The target is poly(A) polymerase from Clostridia, possibly a single domain of it: MKLKKDANLPDFLRTVAQCKDDVYFKTTQGDVLNLKSELSKYIFLAAAASPMDSFLPLGYIECTGKEDEELLNEYICQM

The starting binder is a nanobody (VHH): QVQLVESGGGLVQAGGSLRLSCAASGRTSSIDIMGWFRQAPGKERESVAAISLRLGIIHYADSVKGRFTISRDNSKNTVYLQMNSLKPEDTAVYYCAADDERRTSTDGEPDYWGQGTQVTVSS

Modelled complex:
């Protein structure tokens, strides 16, 4: 699942916190951030705010729970 | 299994400085995210700072930006919190925390916690 290019990331993370199961941000280079974690979610935000390229555009969201996918749908590109 | 041990807390006058350390031991190969939380009496625990050990990406809470600096040992087993320009409002128990890339937690808690170290800032 890909985040929309213009997603409101603080709002997205607030919605992730309401999910029942873990929600991950992963990259093809092996990065893994549990976005429900009160520790790792702030690294995700800091990475997104960086003027350095490519971390968020090259990653994807992985839900472990089906109900959580529906909750996050408004932040996800339709593919 | 991972153990986190904090040190460096103490009593300091307002405007002073302290440096906290957190040493990780055990099966640390999948630990990438480490950071600091704090809890004052009668308040909820709050995030202070975090670092990705692999990527070097750093986050600070707004209340500590410009005063606190998180850093790491080159060995990747120890992180530090340099606390400058301390205020009485910084008085709290400071906890080290870490996330394990292979563990999951559905309650949003970090995977590992230290026992905490007291920081007291007198006016």

Residues are numbered sequentially along each chain. The site centres on a target helix that presents L39, Y42, I43, A46 and A47, beside a strand carrying D31, V32 and L33 and loops bearing D22, S37 and F55. At the start, binder I33 lies between helix and strand, CDR2 reaches from the helix to target F55, and CDR3 meets the beginning of the helix.

All structures and outcomes here are computed, and none has been measured in an assay. Each design is made from, and compared with, the best so far, called the parent.

## Design 1: D32N+S52N+T104S

Introduced into the starting nanobody, D32N+S52N+T104S is predicted to tighten binding. In CDR1, N32 hydrogen-bonds to the backbone of target V32, where aspartate had no steady partner. In CDR2, N52 rests against target I43, which serine only grazed. In CDR3, S104 turns a packing contact with target D22 into a hydrogen bond. No single swap can take the credit, and all three are carried forward.

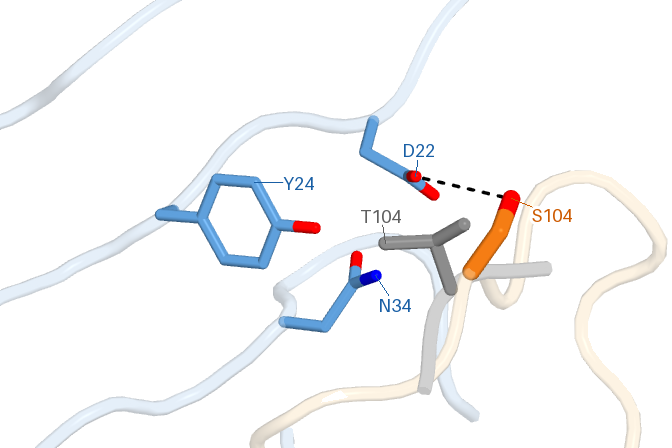
T104S beside target D22, Y24 and N34, with the old side chain gray, the new one orange and target residues blue. Here and below, any dashes link polar atoms that lie close in one sampled model; only those that persist from model to model count as bonds in the text.

## Design 2: G35L

The predicted outcome of G35L is a large loss of binding. This CDR1 glycine lies just within reach of target L39, and with leucine there the binder cannot be placed reliably. There is probably no room for so large a side chain.

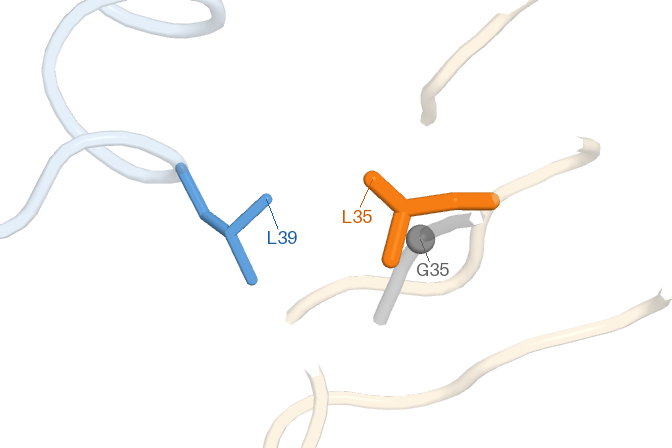
G35L beside target L39.

## Design 3: L55R

For L55R, the prediction is improved binding. The CDR2 leucine lies against target F55. Arginine keeps that contact and adds a hydrogen bond to target Q29 and a salt bridge to D31, while binder R54 settles against target G30 and D31. A long side chain with a positive tip plausibly suits this mixed aromatic and acidic patch. This design becomes the parent.

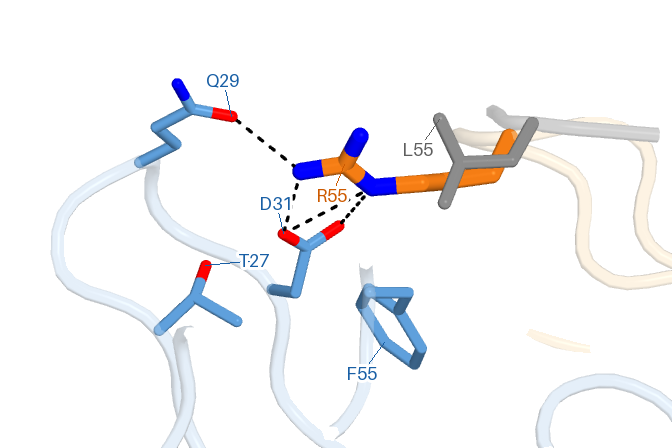
L55R with target T27, Q29, D31 and F55.

## Design 4: I33V

I33V produces essentially unaltered binding in the model. One carbon shorter, the CDR1 side chain loses target L33 but still meets L39, S40 and I43, and binder A50 now reaches target I43. The trim appears tolerable but is not kept.

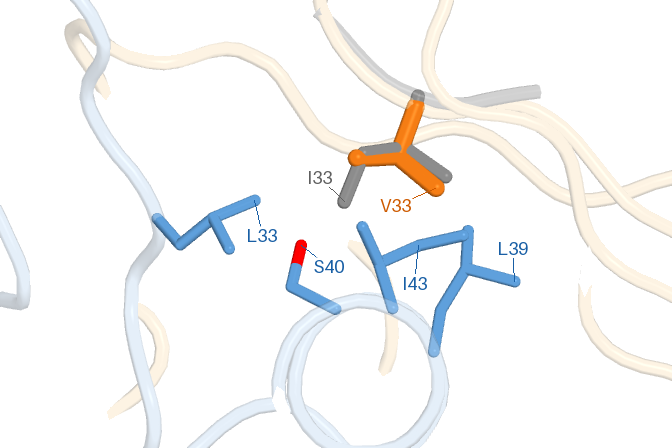
I33V with target L33, L39, S40 and I43.

## Design 5: D99N

Versus the parent, D99N is expected to be an equally good binder. Like aspartate, asparagine at this CDR3 position hydrogen-bonds to target S37 and S40 and lies against L39, suggesting that shape and hydrogen bonding matter more than charge. The parent keeps D99.

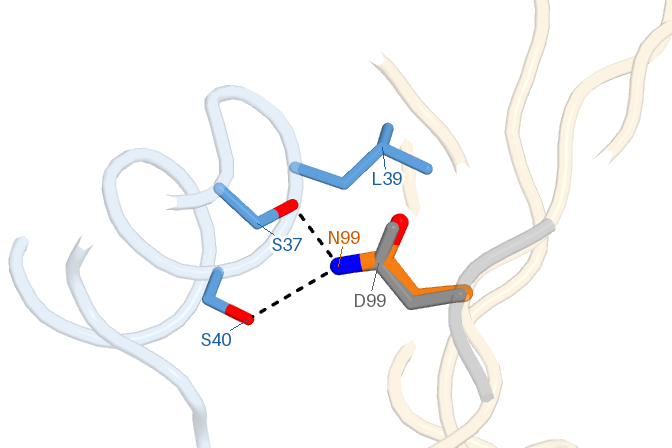
D99N with target S37, L39 and S40.

## Design 6: I33T+I58N+E101D

Built into the parent, I33T+I58N+E101D preserves predicted binding. T33 holds target L39 and I43 but gives up L33 and S40. Position 58 in CDR2 stays at the fringe of the helix, and D101 in CDR3 touches target V32 as glutamate did. New hydrogen bonds from binder D99 and T106 may offset the losses. None of the swaps is retained.

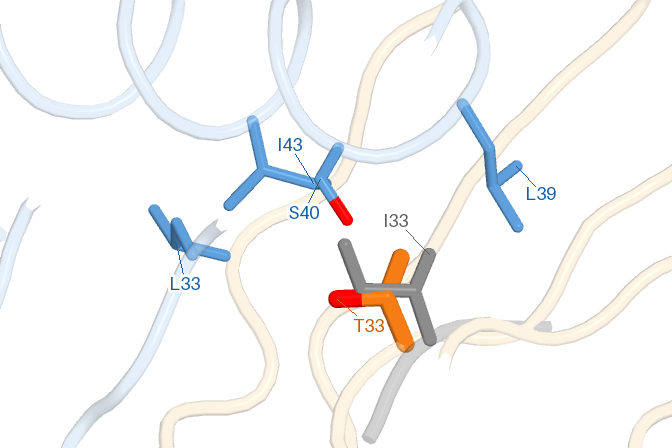
I33T with target L33, L39, S40 and I43.

## Design 7: D99G+S104G+P110L

The computed outcome of D99G+S104G+P110L is a loss of binding. The two CDR3 glycines remove hydrogen bonds to target S37 and S40 (from D99) and D22 (from S104). L110 contacts target K36 and S37, whereas proline covered L39. Lost contacts and a more flexible loop could both contribute, but their shares cannot be separated.

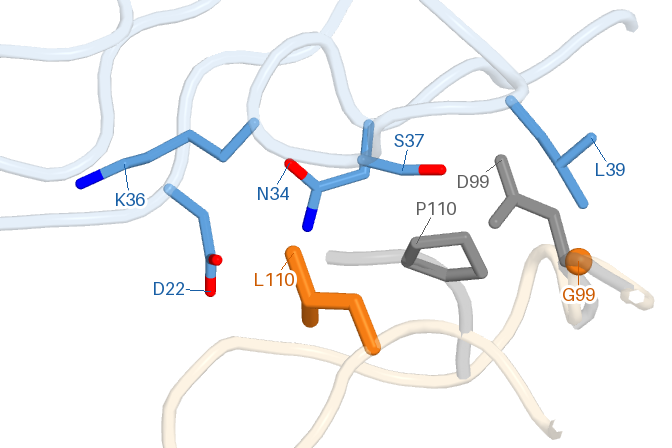
P110L and D99G with target D22, N34, K36, S37 and L39, the old binder laid onto the new pose.

## Design 8: N52Y

For N52Y, the result is improved binding in the model. Asparagine meets only target I43, whereas tyrosine spans D31, L33, I43 and F55 and hydrogen-bonds to D31. The ring probably fills a hydrophobic hollow between strand and helix, with its hydroxyl suited to the acidic rim. Although binder R54 loses a salt bridge to target D31, this design becomes the parent.

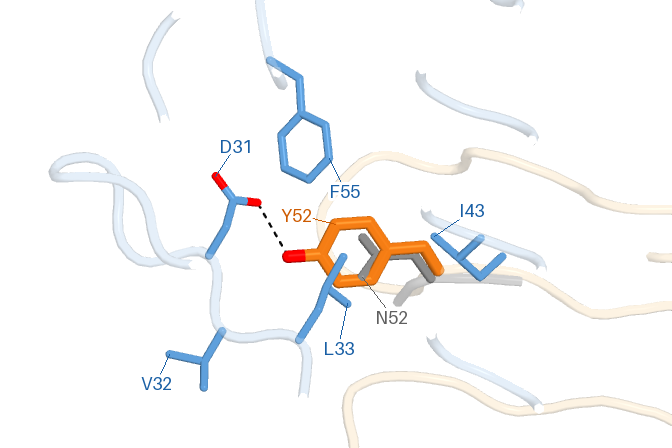
N52Y with target D31, V32, L33, I43 and F55.

## Design 9: E101V

E101V leaves predicted binding about where it was. Valine leans on target V32 just as glutamate does, so this CDR3 contact seems not to need a charge. The parent is unchanged.

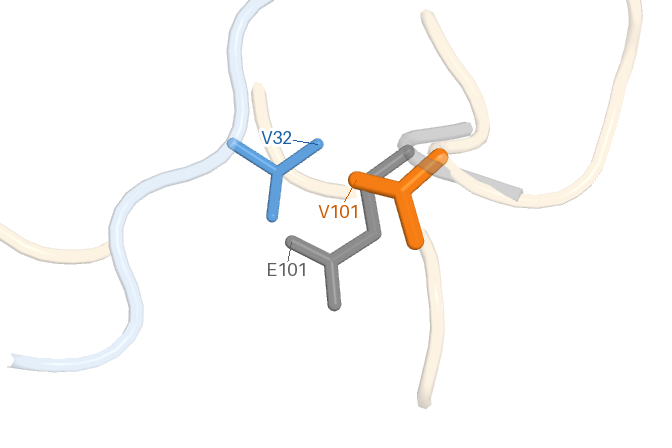
E101V beside target V32.

## Design 10: S104G

Compared with the parent, S104G is predicted to bind about equally well. The hydrogen bond to target D22 disappears, and binder S105 and T106 lose contact with target S37 and D21, respectively. These contacts appear dispensable, which points toward D99G or P110L for the loss in design 7, although the parent differed there. S104 stays.

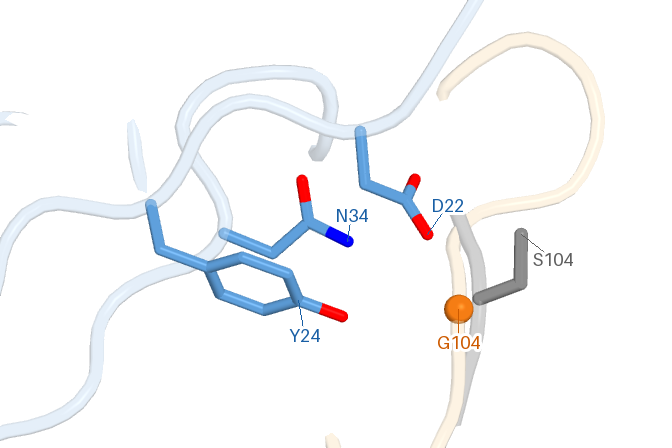
S104G with target D22, Y24 and N34.

## Design 11: Y52G

Introduced into the parent, Y52G loosens modelled binding. Without the ring, the contacts with target D31, L33 and F55 vanish and I43 is only brushed. Binder A50 and I57 close in on target I43, but apparently cannot replace the tyrosine.

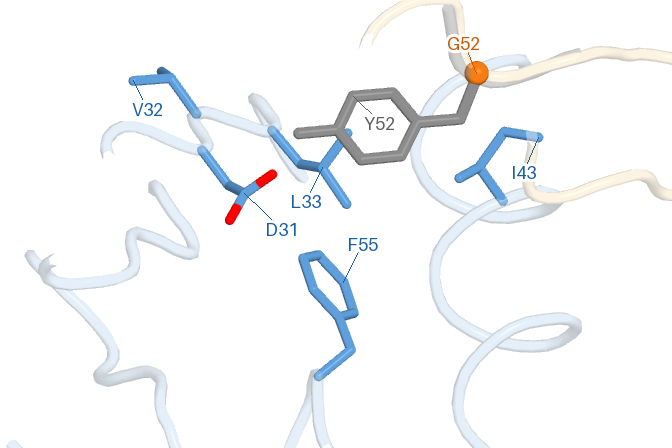
Y52G with target D31, V32, L33, I43 and F55.

## Design 12: N32W

The predicted outcome of N32W is a loss of binding. Tryptophan lies against target V32 but lacks asparagine's hydrogen bond to its backbone, and binder I33 loses touch with target L33. This stretch of strand seems better served by a small polar partner than by bulk.

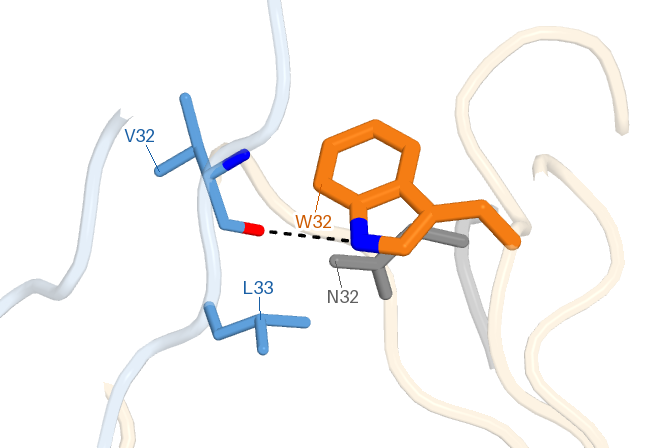
N32W with target V32 and L33.

## Design 13: I33Y

For I33Y, the prediction is much poorer binding. Tyrosine meets target L33, L39, S40 and I43 just as isoleucine does, so its contacts alone do not explain the drop. Binder D99 loses its hydrogen bond to target S40, hinting that the ring crowds the centre of the interface.

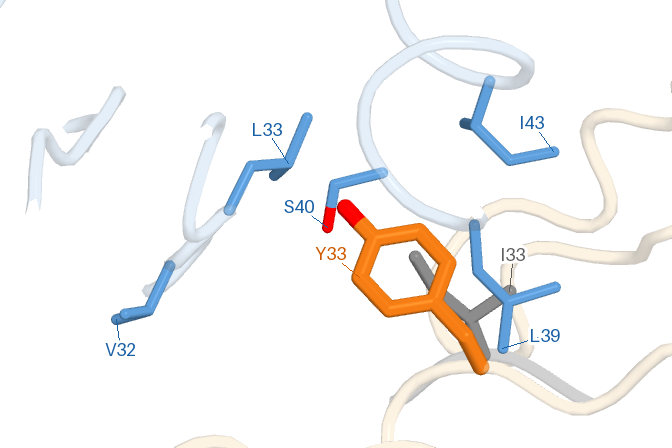
I33Y with target V32, L33, L39, S40 and I43.

## Design 14: R55L

R55L produces little change in computed binding. Leucine keeps target F55 but drops the hydrogen bond to Q29 and the salt bridge to D31, and binder R54 takes over both. That handover, with binder Y52 now also engaging target D31, may explain why arginine matters less than in design 3. R55 is retained.

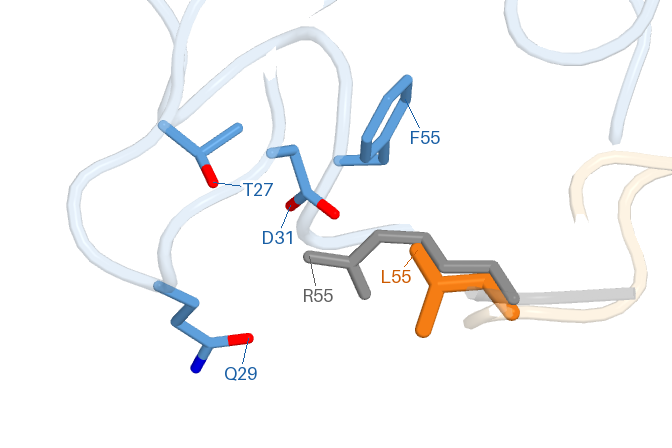
R55L with target T27, Q29, D31 and F55.

## Design 15: R55V+I57T+D99Y

Versus the parent, R55V+I57T+D99Y is expected to be a far weaker binder. V55 keeps only target F55, and T57 sets a polar group against the hydrophobic target residues I43, A46 and A47. Y99 trades the hydrogen bonds to target S37 and S40 for one to the backbone of L39. Disturbing CDR2 and CDR3 together may account for the size of the loss.

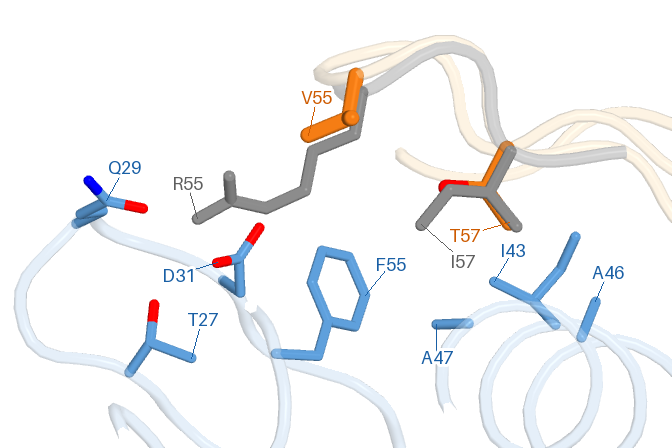
I57T and R55V with target T27, Q29, D31, I43, A46, A47 and F55.

## Design 16: T106N

Built into the parent, T106N preserves predicted binding. The CDR3 threonine rests on target D21 and D22, whereas asparagine finds no lasting partner, so this contact probably contributes little. The swap is not kept.

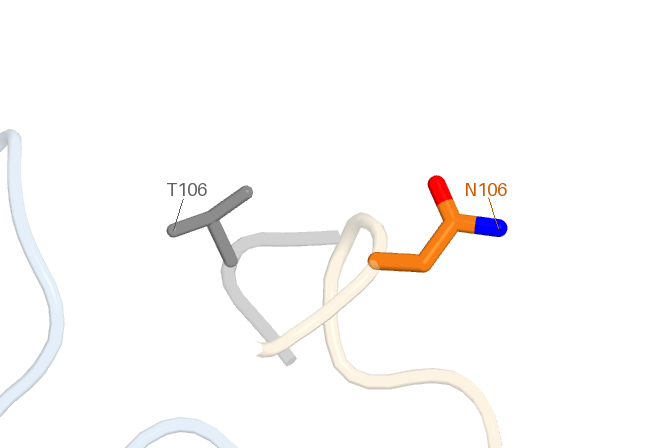
T106N, with the old binder laid onto the new pose and no target residue close enough to draw.

## Design 17: R103I

The modelled outcome of R103I is no real change in binding. Arginine only skims target Y24 and N34, and isoleucine only N34, consistent with a peripheral CDR3 position. R103 stays.

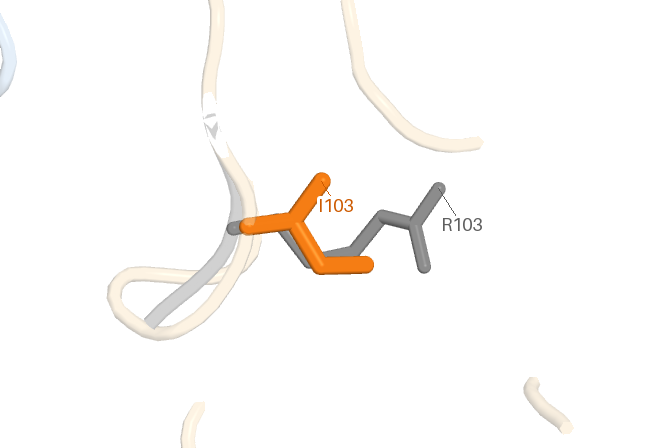
R103I, with no target residue close enough to draw.

## Design 18: I57L

For I57L, predicted binding is essentially unaffected. Leucine still covers target A46 and A47, though it no longer reaches F55. Either aliphatic side chain seems to suit this nonpolar surface, and I57 remains.

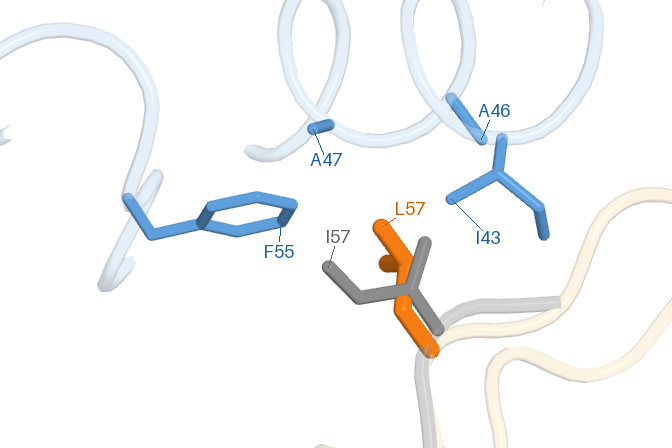
I57L with target I43, A46, A47 and F55.

## Design 19: D99Y

D99Y alone produces weaker predicted binding. Tyrosine hydrogen-bonds to the backbone of target E38 and L39 instead of to S37 and S40. Binder P110 also parts from target L39, and binder S47 from target Y42. Since asparagine is tolerated, bulk and the lost serine bonds are likelier causes than lost charge. The drop is smaller than in design 15, suggesting that the accompanying swaps there add to it.

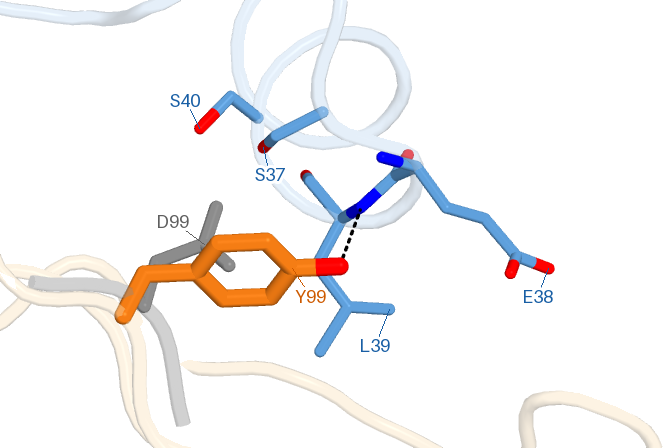
D99Y with target S37, E38, L39 and S40.

## What the target wants

The best binder overall is design 8, which carries D32N+S52Y+L55R+T104S relative to the start: QVQLVESGGGLVQAGGSLRLSCAASGRTSSINIMGWFRQAPGKERESVAAIYLRRGIIHYADSVKGRFTISRDNSKNTVYLQMNSLKPEDTAVYYCAADDERRSSTDGEPDYWGQGTQVTVSS

It is predicted to bind far better than the starting nanobody, and its interface is modelled with confidence.

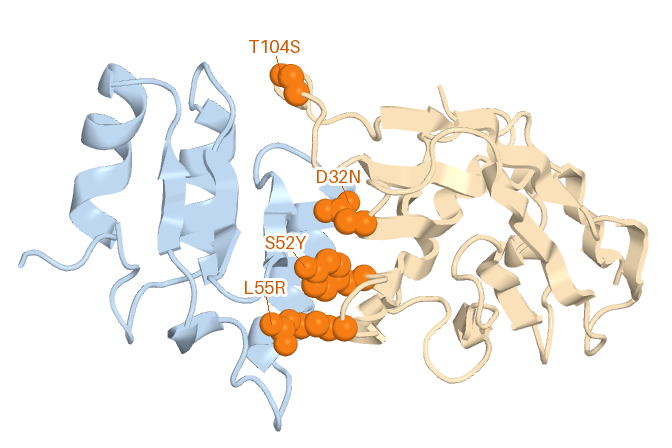
The whole final complex, with the target pale blue, the binder pale orange and side chains that differ from the start as orange spheres.

The predictions favor a closely fitted hydrophobic centre with polar contacts around it. Binder position 33 suits a compact side chain such as isoleucine or valine against target L39 and I43. Position 52 does best with tyrosine, which bridges target D31, L33, I43 and F55, and position 57 accepts isoleucine or leucine over target A46 and A47.

Around that centre, the models favor asparagine at binder position 32 for the backbone of target V32, and aspartate or asparagine at 99 for target S37 and S40. A CDR2 arginine near target Q29 and D31 appears useful, though R54 may suffice once Y52 is present. Binder positions 101, 103, 104 and 106 tolerate the single swaps tried. The predictions argue against bulky side chains at binder positions 32, 33, 35 and 99, most strongly at 33 and 35, and against removing the ring at 52.